# Side-chain replacements in a minibinder for a Leuconostoc peptidase C39 domain

A leucine on a target loop formed the centre of the binding site, contacted by two helices of a 74-residue minibinder. The target was a peptidase C39 domain-containing protein from Leuconostoc. All structures and binding outcomes were computational predictions, with no experimental measurement.

Target: MRQQTFQYIAQADEMGCGVAALAMVISYHGACPPLATLRQMTATGPDGTTAYQLLTAAKTLHFDTVALQANQTLFTQPDLPLPMIAHMRQLTGDYHYVVIYGRTAHTLDIADPDPSVGQIRLGITAFARLWTGVALLFTPTSETAR

Starting binder: MTEEEVEELFKTAKELLAEAKESGIPRSVLRVMNRALQVFLFQDGEDEGESLEELVRMIKEIIQAILERYEREQ

In silico complex, binder last:
Amino acid sequence: MRQQTFQYIAQADEMGCGVAALAMVISYHGACPPLATLRQMTATGPDGTTAYQLLTAAKTLHFDTVALQANQTLFTQPDLPLPMIAHMRQLTGDYHYVVIYGRTAHTLDIADPDPSVGQIRLGITAFARLWTGVALLFTPTSETAR
Amino acid sequence: MTEEEVEELFKTAKELLAEAKESGIPRSVLRVMNRALQVFLFQDGEDEGESLEELVRMIKEIIQAILERYEREQ
């Protein structure tokens, strides 16, 4: 039975944030491969996962993908497909992926694959201070053909 | 706080973590620092009247406490 609600999936390790973020997106829409398989599909390595690797894996899993460089006005769009992946730059300067799975006029529901953070709600302005502007959007190509 | 003051606070946090990284602080400790500072910085409802200088001092105290714990545990 496919899930109709968002389900949190933690990263297995520090380098697995992209894989876990993608797993959360895929799982929202239907069946997701095991994390180990998804990690292999993305070619996640010692330096983590690039956006290109995430999008490529999603395409093989029958998603249309879009990568955008945007600012916080993205979240005023009425048809923004969620869940989506946001690329973040941490205070350390390290890059990180989080999932945005819900929103209000002023806030975002964020699932951070780092289990010490987990699911949080942030104001859009606060989120934007650590956001690189890169958004990865996902739409299933055909749900009934599976 | 003004937009400019918030920006300065984030910049200060980033600079302090960059200094810690350059001084050889392990990634695991840097992650603890990052998380603690993010929790502190994302507490937006801070209409408590604290000055930028006080908030910068608090950031430095958070980092120092984490460093002291790390050094004690070696």

Binder Phe10, Lys14 and Leu17 on helix 1, and Gln38 and Leu41 on helix 2, surrounded that leucine, target Leu91. Binder Glu3 paired with target Arg129, while binder Lys21, Arg27 and Arg31 met the acidic target residues Glu14 and Asp94. Each mutant was made from, and compared with, the best design so far.

## 1. Phe42Leu and Glu46Asp

Phe42Leu with Glu46Asp was predicted to stabilize the complex, and both were kept. On helix 2, Leu42 retained phenylalanine's contacts with target Leu122 and Ala126 but lost Leu130, suggesting that a smaller hydrophobic group sufficed. Loop position 46 had no steady contact either way. Binder Arg35 gained a salt bridge to target Asp114. Neither replacement could be credited alone.

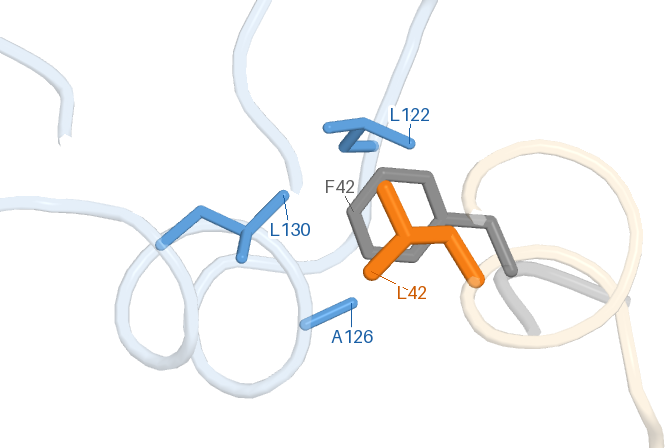
Phe42Leu near target Leu122, Ala126 and Leu130, with the old side chain gray, the new one orange and target residues blue. These views use one predicted model apiece and draw its polar contacts as dashes; a bond that most other predictions lack is treated as absent in the text.

## 2. Val6Gln

Val6Gln made the modelled interaction much weaker, leaving no reliable binding position. On helix 1, valine had rested against target Arg129, a fit that a longer, polar side chain may have spoiled.

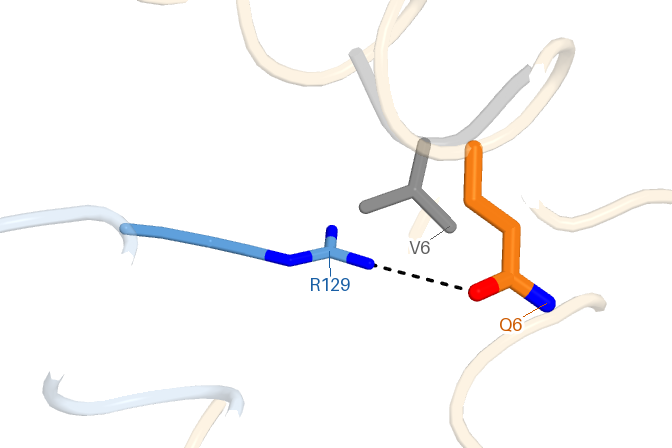
Val6Gln beside target Arg129.

## 3. Arg35Ile and Leu37Ile

Together, Arg35Ile and Leu37Ile on helix 2 were predicted to destabilize the complex. Ile35 still touched target Ser116 and Val117, but lacked arginine's salt bridge to Asp114 and hydrogen bond to Ser116. Ile37 contacted target Leu91 more fully than leucine had, which perhaps failed to offset those losses.

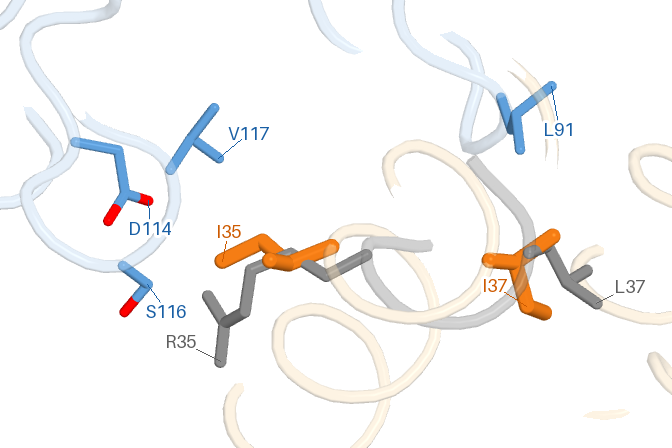
Arg35Ile and Leu37Ile with target Leu91, Asp114, Ser116 and Val117.

## 4. Glu7Asp and Arg31Lys

Glu7Asp with Arg31Lys left predicted binding about the same, and neither was kept. Position 7, previously without steady contact, gained a salt bridge to target Arg129. Lys31 preserved the bridge to target Glu14, but binder positions 31 and 35 both lost theirs to Asp114. Gains and losses may have cancelled.

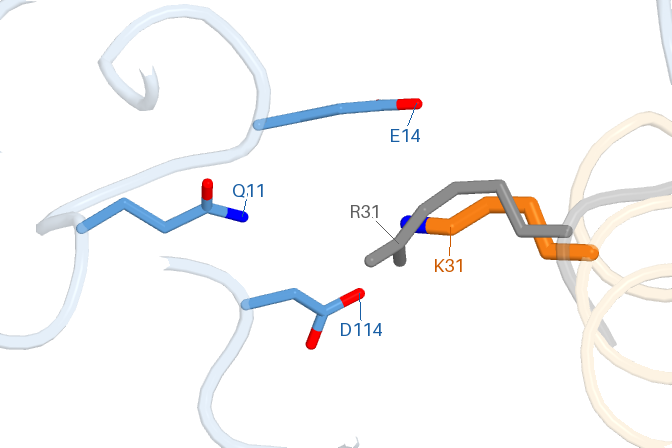
Arg31Lys near target Gln11, Glu14 and Asp114.

## 5. Lys14Leu, Arg31Gln and Arg35His

With Lys14Leu, Arg31Gln and Arg35His, the modelled interaction became far weaker and the binder's placement uncertain. Lys14 had lain against target Leu91, and the arginines had supplied salt bridges to target Glu14 and Asp114. Removing positive charge near these acids was a plausible cause, though no replacement was isolated.

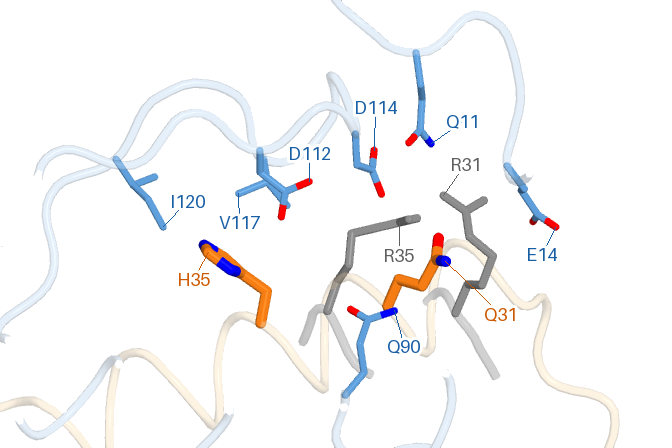
Arg35His and Arg31Gln, laid onto the earlier design's pose, near target Glu14, Asp112, Asp114 and Val117.

## 6. Glu3Trp and Glu7Gln

Glu3Trp and Glu7Gln were predicted to destabilize the complex severely, and no dependable arrangement emerged. Glu3 had formed a salt bridge with target Arg129, whereas Glu7 had no steady partner. Neutralizing both probably left that arginine without a countercharge from helix 1.

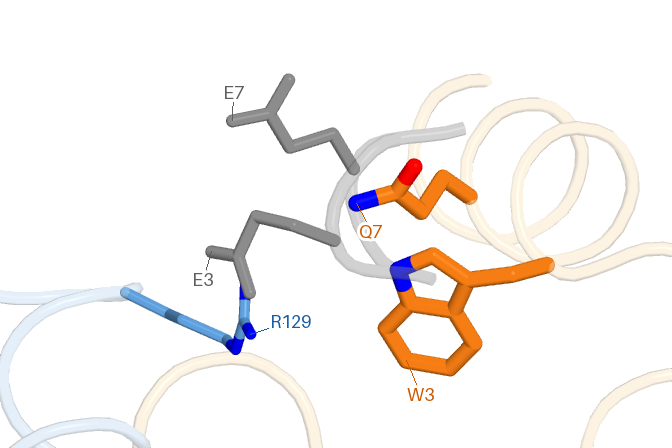
Glu7Gln and Glu3Trp, laid onto the earlier design's pose, beside target Arg129.

## 7. Leu17Ile and Asn34His

The modelled interaction weakened sharply with Leu17Ile and Asn34His, and the docking became unreliable. Leu17 had covered target Leu91 and Thr92, while Asn34 on helix 2 had hydrogen-bonded to target Gln90 and the Leu91 backbone. Either altered branching or the bulkier ring could have disturbed the fit around this loop.

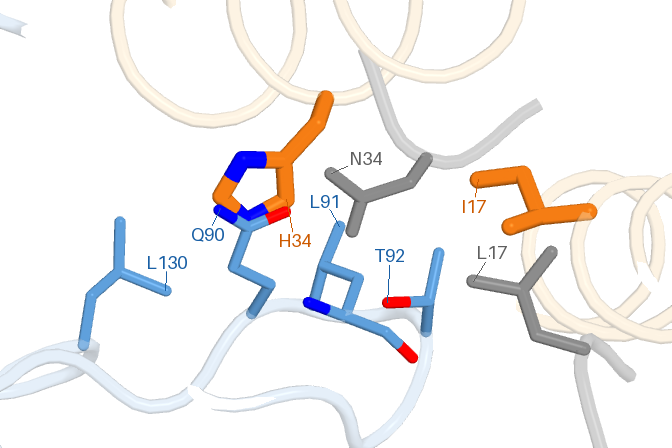
Asn34His and Leu17Ile near target Gln90, Leu91 and Thr92.

## 8. Lys14Arg

Lys14Arg strengthened the modelled interaction and was carried forward. Arginine kept lysine's contact with target Leu91 and added a hydrogen bond to the target Gln90 backbone. Its longer reach and additional hydrogen-bond donors apparently outweighed the nearby positive charge of target Arg89 and the loss of binder Arg35's bridge to target Asp114.

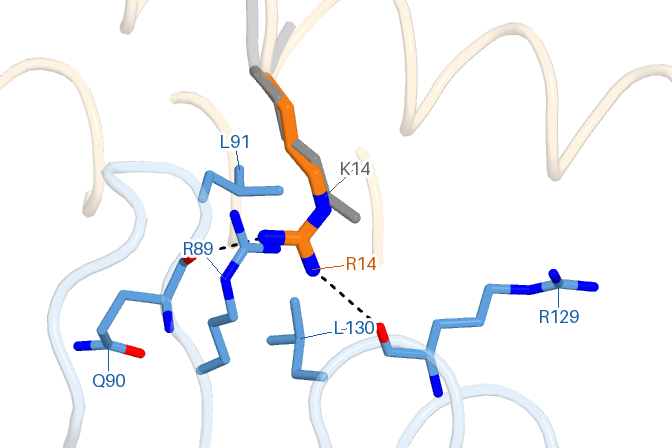
Lys14Arg near target Arg89, Gln90 and Leu91.

## 9. Lys21Arg, Val32Glu and Asn34Asp

Lys21Arg, Val32Glu and Asn34Asp were jointly predicted to stabilize the complex, and all were retained. Arg21 restored a salt bridge to target Asp94 that lysine had by then lost. Asp34 hydrogen-bonded to the backbone of target Thr92 as well as Leu91, consistent with a carboxylate accepting bonds from backbone amides. Position 32 had no steady contact before or after.

Elsewhere, binder Arg14 gained a hydrogen bond to the target Arg89 backbone, and binder Gln38 one to target Gln90. Individual contributions remained unresolved.

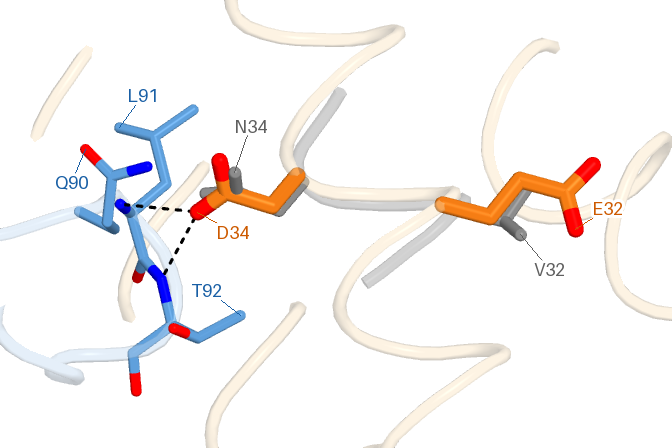
Asn34Asp and Val32Glu with target Gln90, Leu91 and Thr92.

## 10. Phe40His, Gly45Val and Glu73Ser

Phe40His, Gly45Val and Glu73Ser made the modelled interaction weaker. These positions, in helix 2, a loop and helix 3 respectively, had no steady target contact in either design. Direct contacts therefore offered no explanation, although the binder's own fold may have been affected.

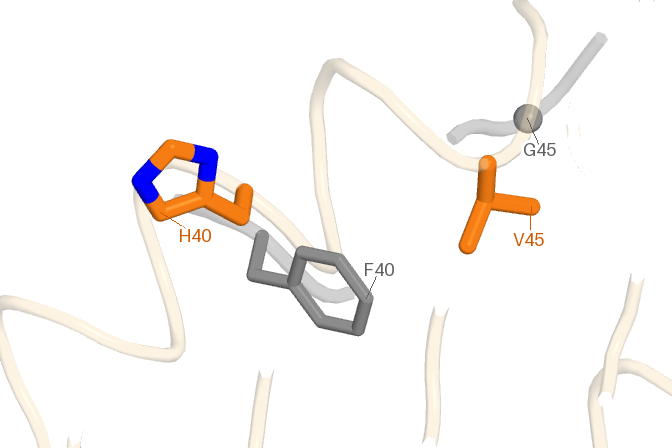
Phe40His and Gly45Val, with no target residue close enough to draw.

## 11. Ala13Ser, Arg14Asn and Leu30Tyr

A large destabilization was predicted for Ala13Ser, Arg14Asn and Leu30Tyr, with no trustworthy placement of the binder. Ala13 had made no steady contact, and Leu30 had only grazed target Thr92. Asparagine was probably too short to reproduce Arg14's bonds to the target Arg89 and Gln90 backbone, but the other replacements could also have contributed.

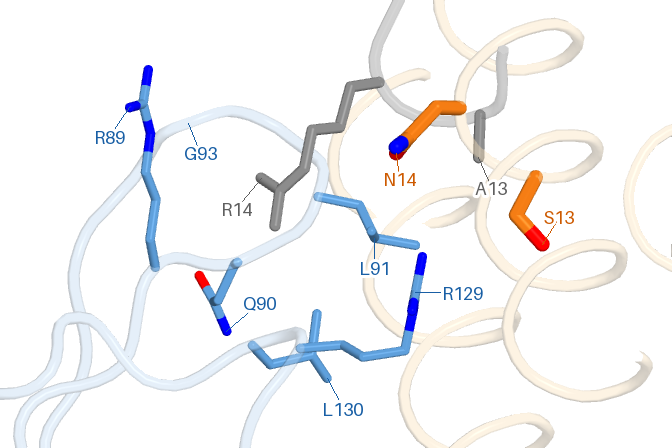
Arg14Asn and Ala13Ser near target Arg89, Gln90 and Leu91.

## 12. Glu3Tyr, Arg21His and Gln38Trp

Combining Glu3Tyr, Arg21His and Gln38Trp greatly weakened the modelled interaction. Tyr3 and His21 lost the salt bridges to target Arg129 and Asp94, respectively. Trp38 gave up target Gln90 and Leu91, kept Leu130, touched Met88 and Val117, and hydrogen-bonded to Asp112. These new contacts apparently could not compensate for the losses.

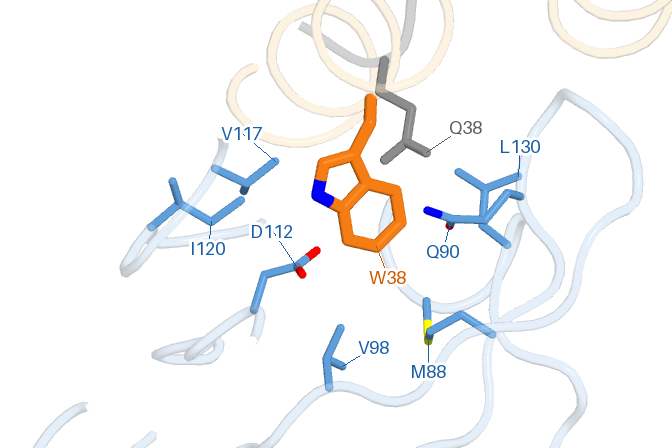
Gln38Trp among target Met88, Gln90, Asp112, Val117 and Leu130.

## 13. Leu30Ile

Leu30Ile was predicted to destabilize the complex. Both side chains only brushed target Thr92, so their own contacts did not explain the result. Binder Arg27 no longer lay against target Glu14, nor binder Leu37 against target Leu91, suggesting that branching nearer the backbone shifted helix 2.

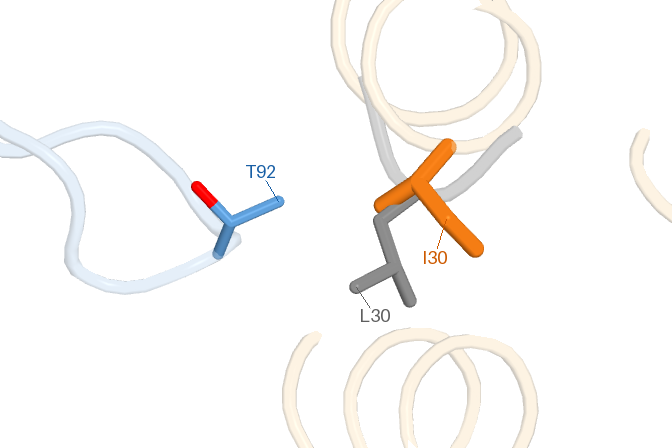
Leu30Ile beside target Thr92.

## 14. Arg35Ala

Arg35Ala alone made the modelled interaction far weaker. Arginine had rested against target Asp114 and Val117, which alanine scarcely reached, and binder Gln38 lost its hydrogen bond to target Gln90. Because Arg35 had no steady salt bridge at this stage, its length may have mattered as well as its charge.

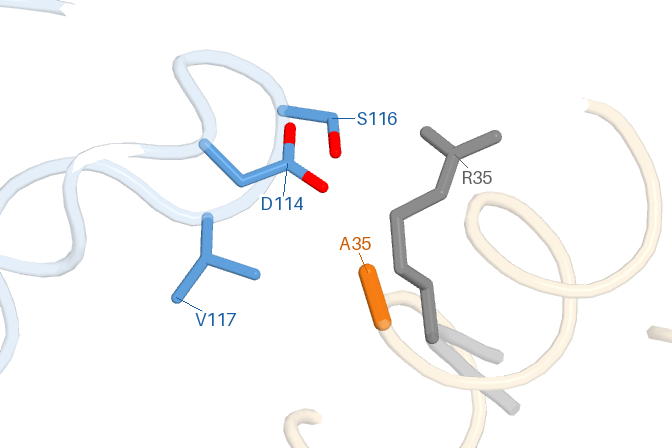
Arg35Ala near target Asp114, Ser116 and Val117.

## 15. Gln38Met

Predicted stability was essentially unchanged by Gln38Met, which was not adopted. Methionine kept contact with target Leu130 but exchanged the Gln90 hydrogen bond and Leu91 contact for Val117 and Ile120. Added hydrophobic contact seemingly balanced what was lost.

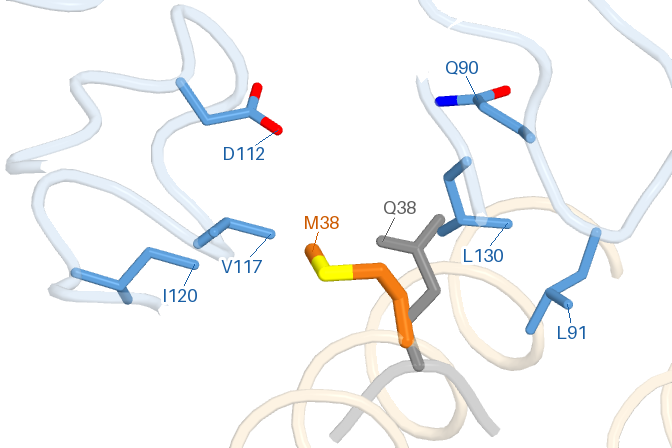
Gln38Met among target Gln90, Leu91, Val117, Ile120 and Leu130.

## 16. Ser51Thr

Ser51Thr had no appreciable effect on the modelled interaction and was not kept. Neither side chain at this binder loop position made steady contact with the target.

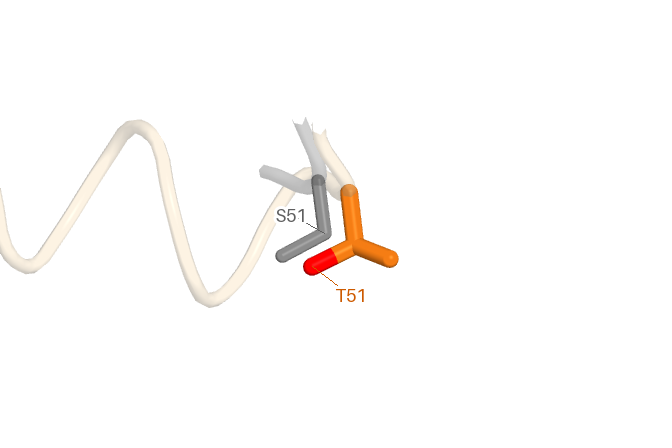
Ser51Thr, with no target residue near enough to show.

## Final design and target preferences

The best design overall was mutant 9, carrying Lys14Arg, Lys21Arg, Val32Glu, Asn34Asp, Phe42Leu and Glu46Asp. Its interface was confidently modelled, and its predicted binding was far stronger than that of the starting design.

Final binder: MTEEEVEELFKTARELLAEARESGIPRSVLREMDRALQVFLLQDGDDEGESLEELVRMIKEIIQAILERYEREQ

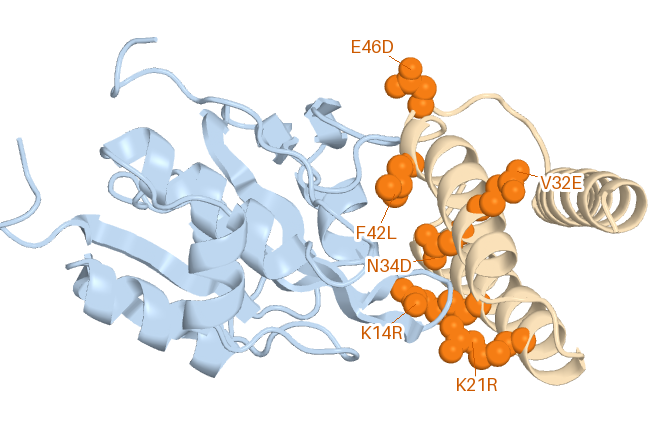
The final complex, with the target pale blue, the binder pale orange and side chains differing from the start as orange spheres.

The predictions favored hydrophobic enclosure of target Leu91 by binder Phe10, Leu17, Leu37 and Leu41, with binder Arg14 and Asp34 hydrogen-bonding to the backbone of that target segment. Binder Val6 and Glu3 suited target Arg129, and binder Leu42 sufficed against target Leu122 and Ala126. Position 38 accepted glutamine or methionine. The best-predicted design also directed arginines at 21, 27, 31 and 35 toward target Glu14, Asp94 and Asp114.

Individually, the predictions disfavored glutamine at binder position 6, isoleucine at 30 and alanine at 35. Combined replacements also argued, less directly, against removing the charge at 3 or 21, shortening residue 14 or enlarging residue 34.